# Fitting a minibinder to a lipocalin-like domain

An exposed β-sheet poses an awkward chemical problem. Its edge offers backbone hydrogen bonds, while its face mixes aromatic rings with acids and bases. A binder has to cover the greasy parts without stranding a polar group or pressing like charges together.

The target here is a lipocalin-like domain-containing protein from unclassified Desulfobacterales, and the binder is a 63-residue miniprotein. All structures and binding outcomes below are computational estimates, and none has been measured.

Target sequence: MKTFKIALFLVLMTILQTGCGTMNNAPGGNVPEDIRRVFVGMWEGEYVDHEGNLLRTWMQNRSEDGTYTIVFFHHTEEGIYKSTQKGKWWIDRHRFYEIAPDVMEEPEIYRFEILSENEIRFRSIVKDYEFIDRRIQDCHDVETI

Starting binder: MREYELKFDNILFYVYIDDSGAEMTAGSSTFEFARKGKKKSDDDILAFLRDLLGNGIFSRAPP

Predicted complex (target, then binder):
């Protein structure tokens, strides 16, 4: 796991995809299509506090058209509560944006690190927290089981 | 089923409560829980929902 992995990934993706062409048609920003496509799909994650308590889990479907649906499960002393939102996501340069307009006034903004095709780390640019989204390989089984 | 309105941060939430639980909505965003093992009045449920909204239930950000 070397420091050049991300730099080689970005340079290699640019060289392989464009030759000498321009970046094309990413909704909401300038980013290589191959990089943006990594974010599409079904993802799950969790937030654990400093004491090791699981506070919430989620499953997010990010669609190629820049929309998403997310389901949260909130773990409290009084029980597990479910919330569901729909919204928009996009990448501009090195930042990931998401917003559920019905309940948010401003987008959440993250720096990201693509650890693999199946694992992306996100770090908030305004608050001190991070999380990892892990790709769900078989979307059928997540909701039906 | 009993219906209520709840305003928080200039967003109007619709709340639906029955014997099985509660659902709160704004547009296409929803929040729900099942009423299990507890006997709470509708007013207690509405107060609880307002507290949850204050703690942030619609984003990945920690409270």
């Amino acid at each position: 796991m070397k420091t050049f992995k991300i730099a080689l990934f970005l340079v290699l993706m640019t060289i392989l995809q464009t030759g000498c062409g321009t970046m094309n048609n990413a909704p909401g920003g300038n980013v290589p299509e191959d990089i943006r496509r990594v974010f599409v799909g079904m993802w799950e994650g969790e937030y654990v506090d400093h004491e090791g308590n699981l506070l919430r889990t989620w499953m997010q479907n990010r669609s190629e058209d820049g929309t998403y649906t997310i389901v949260f499960f909130h773990h409290t002393e009084e029980g597990i509560y479910k919330s569901t939102q729909k919204g928009k996501w996009w990448i501009d340069r090195h930042r990931f944006y998401e917003i559920a307009p019905d309940v948010m006034e401003e987008p959440e903004i993250y720096r990201f690190e693509i650890l693999s095709e199946n694992e992306i780390r996100f770090r908030s640019i305004v608050k001190d927290y991070e999380f990892i989204d892990r790709r769900i390989q078989d979307c059928h089984d997540v909701e039906t089981i | 089923m009993r219906e209520y309105e709840l305003k928080f941060d200039n967003i109007l939430f619709y709340v639906y409560i029955d014997d099985s639980g509660a659902e709160m909505t704004a547009g296409s965003s929803t929040f729900e829980f099942a009423r299990k093992g507890k006997k709470k009045s509708d007013d207690d449920i509405l107060a609880f929902l307002r507290d949850l909204l204050g703690n942030g239930i619609f984003s990945r950000a920690p409270p």

At the outset, the binder's fourth strand pairs with the target's backbone at Lys82 and Thr84, and its C-terminal loop lies across the sheet. Each variant makes substitutions in the template, meaning the best binder so far.

## S29A + A61E

Were the binder to carry S29A + A61E, how would it fare against the starting design?

Result: Likely better. On the fourth strand, Ala29 keeps serine's contacts with target Gln85 and Val103. In the C-terminal loop, Glu61 gives up alanine's contacts with target Arg56 and Tyr129, but hydrogen-bonds to Ser124, bonds through its backbone to Tyr110 and rests against Lys127. These gains may outweigh its closeness to the target's acidic Glu108, though neither substitution is tested alone. Both enter the template.

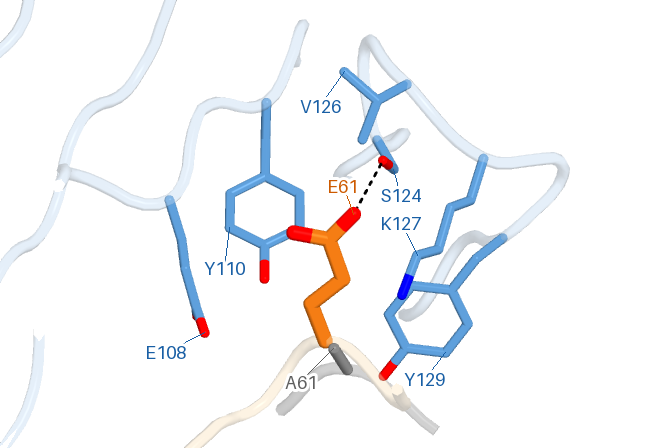
A61E near target Glu108, Tyr110, Ser124 and Lys127, with the old side chain gray, the new one orange and target residues blue. Each close-up shows one of several predicted models, with close polar atoms joined by dashes; some don't hold up in repeat predictions, and the text doesn't count them.

## F13I + E61K

What verdict does F13I + E61K earn?

Result: Unfavourable; predicted binding goes down sharply. On the second strand, Ile13 loses the ring's contact with target Val103. Lys61 reverses a charge, drops the bonds to target Tyr110 and Ser124, and lies against Tyr129 and the similarly positive Lys127. Either change could be responsible.

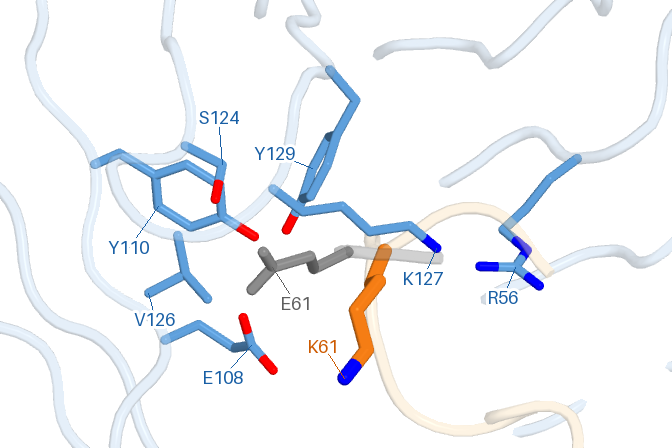
E61K amid target Tyr110, Ser124, Lys127 and Tyr129.

## F58V + R60A

Does F58V + R60A improve affinity?

Result: No, predicted affinity drops steeply. In the template's C-terminal loop, Phe58 covers target Ser83, Thr84, Gln85 and Val103. Binder Arg60 lies against target Trp58, Ile70, Phe72 and Phe131 and forms salt bridges with Glu98 and Asp133. With both shortened, no reliable binding arrangement emerges, plausibly because so much contact is removed.

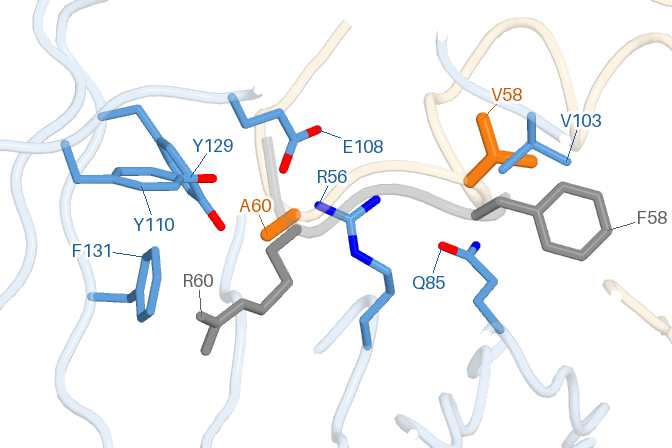
F58V + R60A with target Gln85, Val103, Tyr129 and Phe131.

## A29M + F58Y

How does A29M + F58Y rate as a modification?

Result: Harmful, most likely. Met29 touches the same target residues as alanine. Tyr58 keeps target Val103 and reaches Met104, but no longer nestles against Ser83, Thr84 and Gln85. The added hydroxyl may fit poorly there, although the methionine could also contribute.

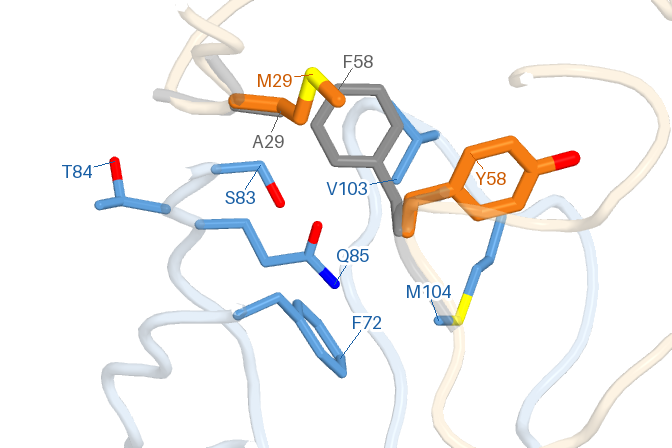
A29M + F58Y beside target Ser83, Gln85, Val103 and Met104.

## R60K

Is the R60K variant at least as good as the template?

Result: Yes, it is predicted to match it. Lysine preserves the salt bridges to target Glu98 and Asp133 and the surrounding hydrophobic contacts. A long chain with a positive tip seems to be what counts. A tie leaves the template unchanged, so arginine stays.

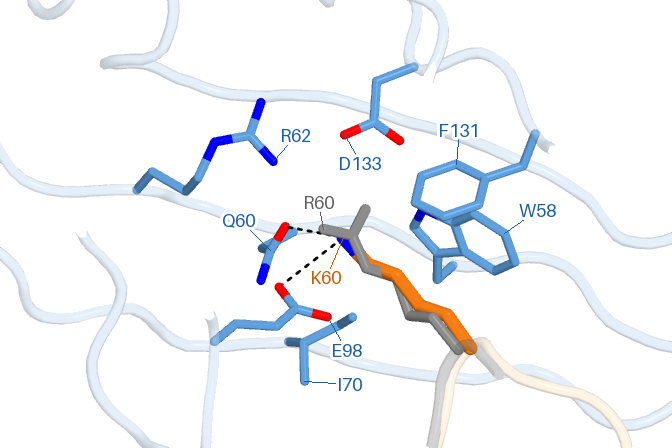
R60K among target Trp58, Glu98, Phe131 and Asp133.

## F58V + R60V

How would a binder carrying F58V + R60V fare?

Result: Likely far worse than the template. Again the prediction yields no trustworthy complex. Valine is hydrophobic, but it offers neither the ring's breadth at binder position 58 nor the reach and charge at 60.

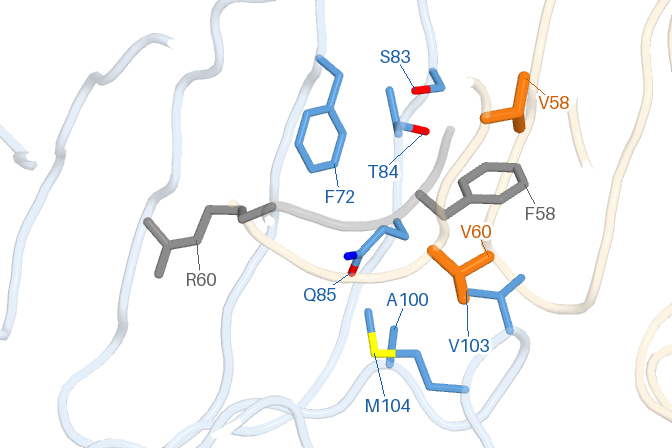
F58V + R60V laid onto the template's pose, near target Phe72, Gln85 and Val103.

## F58S

What is the verdict on F58S?

Result: Unfavourable; modelled binding falls a long way. Of the ring's target partners, serine keeps only Val103. The binder's fourth strand suffers too, with Ala29 leaving target Val103 and Thr30 losing a hydrogen bond to Thr84. This lone substitution suggests that Phe58 both fills space and steadies its neighbours.

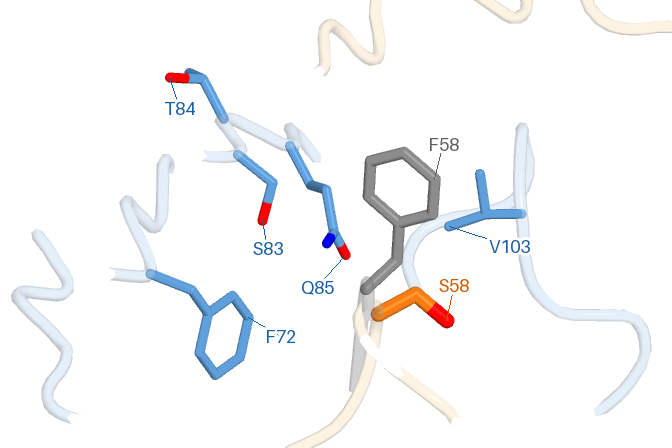
F58S facing target Ser83, Thr84, Gln85 and Val103.

## R60I + E61D

Can R60I + E61D raise affinity?

Result: No, computed affinity is much lower. Ile60 still touches target Phe72 and Phe131 but cannot form the salt bridges. The shorter Asp61 loses target Ser124 and Lys127. The binder shifts, and its Ile57 backbone lets go of target His74 and Ser83. The missing positive charge is a reasonable suspect, though the two effects cannot be separated.

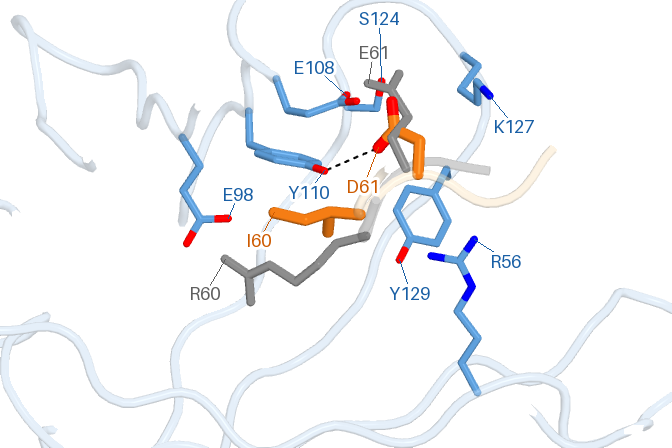
R60I + E61D near target Glu98, Tyr110, Ser124 and Tyr129.

## N10T + F58Y

How should we rate N10T + F58Y?

Result: Probably harmful. Loop residue Thr10 gains a hydrogen bond to target Glu105, which asparagine only grazed. Tyr58 again trades close contact with target Ser83, Thr84 and Gln85 for Met104. Both variants with this tyrosine fall behind, which points to the hydroxyl without proving the case.

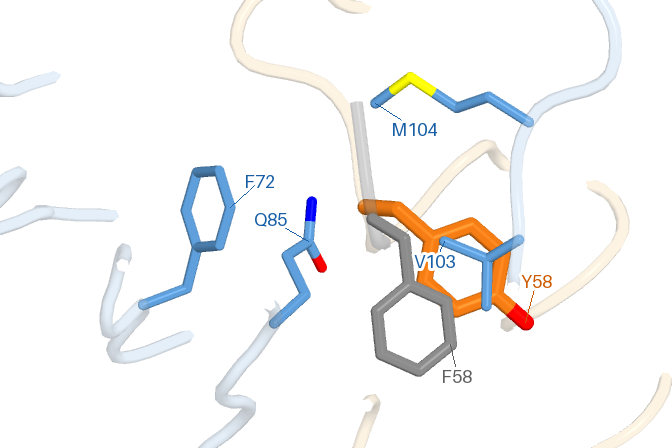
F58Y near target Gln85, Val103 and Met104, with the old binder laid onto the new pose.

## G27F

Does G27F clear the bar set by the template?

Result: No, it is predicted to fall far short. The new ring meets target Asp102, which glycine only brushed, while binder Ser28 loses contact with target Lys86. A carboxylate is a poor partner for a greasy ring, and this loop may also need glycine's backbone freedom.

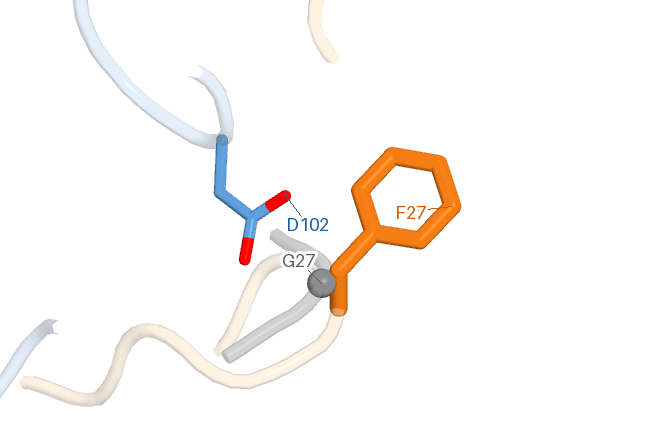
G27F next to target Asp102.

## F13Y + F48K

Were the binder to carry F13Y + F48K, how would it compare?

Result: Likely better than the template. Tyr13 maintains the aromatic contact with target Val103. On the helix, Phe48 has no consistent partner in the template, whereas Lys48 forms a salt bridge with target Glu78 and leans on Tyr81. That charge pair is an appealing explanation, but the lysine is never tested alone. Both substitutions are carried forward.

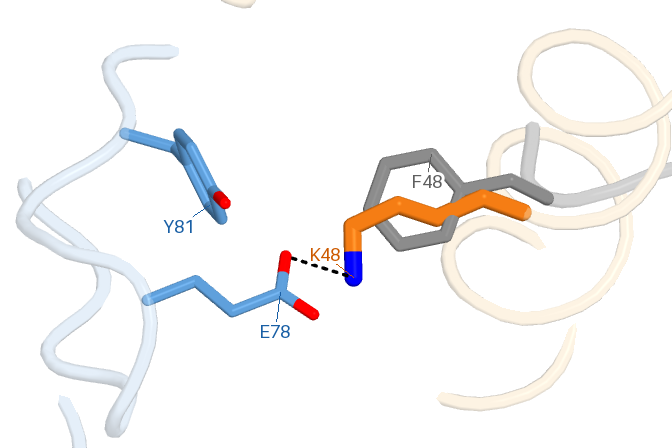
F48K with target Glu78 and Tyr81.

## S59D

What verdict goes to S59D?

Result: Unfavourable; predicted binding goes down. Ser59, in the C-terminal loop, hydrogen-bonds to target Glu108. Aspartate keeps the backbone bond to target Arg56 but sets a negative charge against that glutamate. The likely repulsion apparently outweighs a new salt bridge between binder Glu61 and target Lys127.

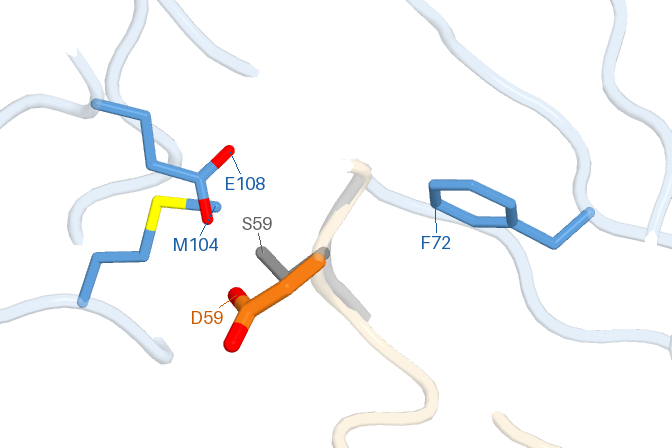
S59D beside target Met104 and Glu108.

## K36V

Does K36V improve affinity?

Result: No, computed affinity is steady. Loop residue Lys36 only skims target Glu78, Gly79 and Ile80, and valine makes no lasting contact. There seems to be little to lose here, and the template keeps its lysine.

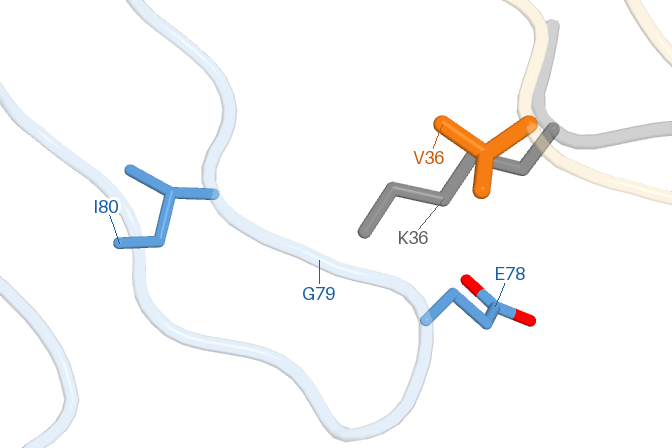
K36V near target Glu78, Gly79 and Ile80.

## S59N + P63Q

How does S59N + P63Q rate?

Result: Neutral, most likely. Asn59 is close to aspartate in size but uncharged, and it retains the hydrogen bond to target Glu108. That supports charge as the trouble with S59D. The terminal Gln63, like proline, hardly reaches target Lys127. Neither is adopted.

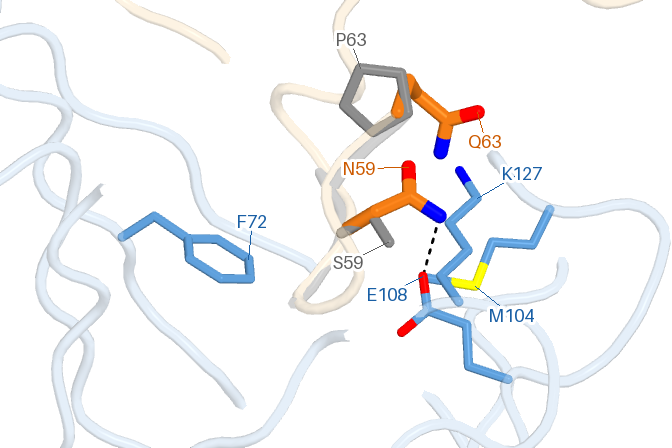
S59N + P63Q with target Glu108 and Lys127.

## L52N

Does L52N measure up to the template?

Result: Yes, and it is predicted to surpass it. On the helix, Leu52 has no stable target contact, and asparagine makes only a glancing one with target Tyr81. The contacts do not explain the gain. Asn52 joins the template.

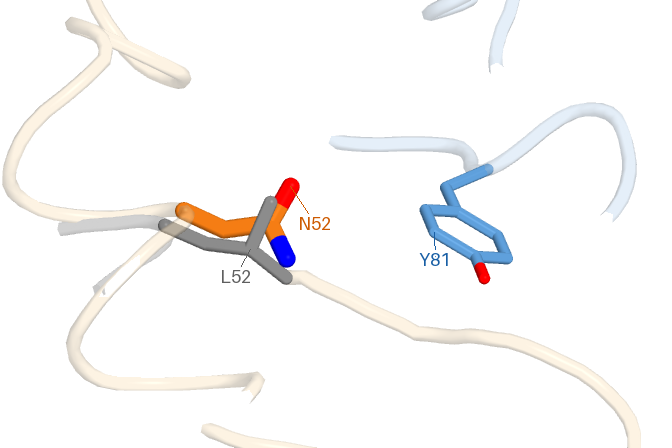
L52N near target Tyr81.

## K48H + P62F

How would the binder fare with K48H + P62F?

Result: Likely worse than the template. His48 hydrogen-bonds to target Tyr81 but forfeits the Glu78 salt bridge. Near the C-terminus, Phe62 keeps target Tyr47 and reaches Leu55 and Arg56, losing proline's contact with Tyr129 and its backbone bond to Lys127. Either loss could matter, as could removing proline's rigidity.

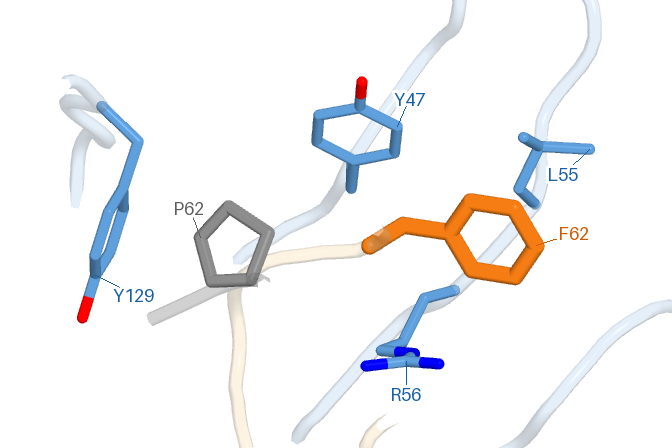
P62F among target Tyr47, Leu55, Arg56 and Tyr129.

## F31L + I57A

What is the verdict on F31L + I57A?

Result: Neutral; modelled binding is flat. On the fourth strand, Leu31 covers target Tyr81 and Ser83 as phenylalanine does. Loop residue Ala57 loses side-chain contact with target His74 but keeps its backbone bonds to His74 and Ser83, which seem to be its main job. The template stays as it is.

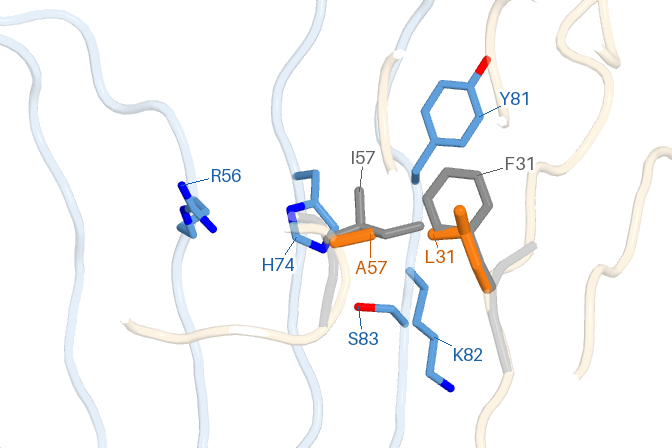
F31L + I57A against target His74, Tyr81 and Ser83.

## F31Q

Does F31Q improve affinity?

Result: No, predicted affinity drops heavily. Glutamine makes only faint contact with target Tyr81, Lys82 and Ser83. Since the leucine-bearing variant holds its own, the position appears to need hydrophobic bulk, aromatic or not.

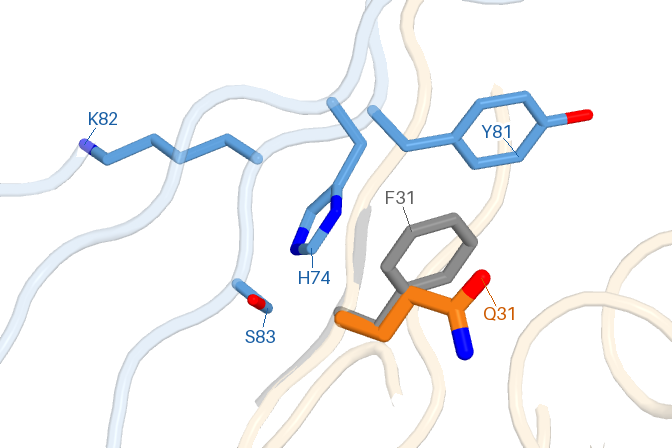
F31Q facing target Tyr81, Lys82 and Ser83.

## What this target wants

The best design is the L52N variant, carrying F13Y + S29A + F48K + L52N + A61E. It is predicted to bind far better than the starting binder, with a confidently modelled interface.

Final binder: MREYELKFDNILYYVYIDDSGAEMTAGSATFEFARKGKKKSDDDILAKLRDNLGNGIFSREPP

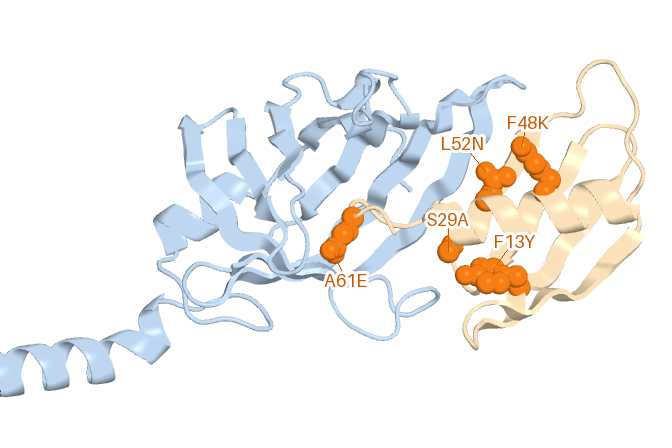
The final complex, with the target pale blue, the binder pale orange and side chains that differ from the start as orange spheres.

The predictions favour a binder that pairs a strand with target Lys82 and Thr84 and lays a loop across the sheet. In that loop they favour phenylalanine at binder position 58, against target Gln85 and Val103, and arginine or lysine at 60, reaching past aromatic rings to target Glu98 and Asp133. Position 59 suits a neutral hydrogen-bond donor for target Glu108, and position 31 a sizeable hydrophobic side chain for target Tyr81.

On evidence from paired substitutions, they also lean toward an aromatic ring at binder position 13, lysine at 48, glutamate at 61 and proline at 62. Asparagine is preferred over leucine at 52 for unclear reasons, while 36, 57 and 63 tolerate the changes tried.

The predictions argue against shrinking binder Phe58 or adding a hydroxyl to it, removing the charge at 60, placing an acid at 59, making 31 polar, or replacing Gly27 with a bulky ring.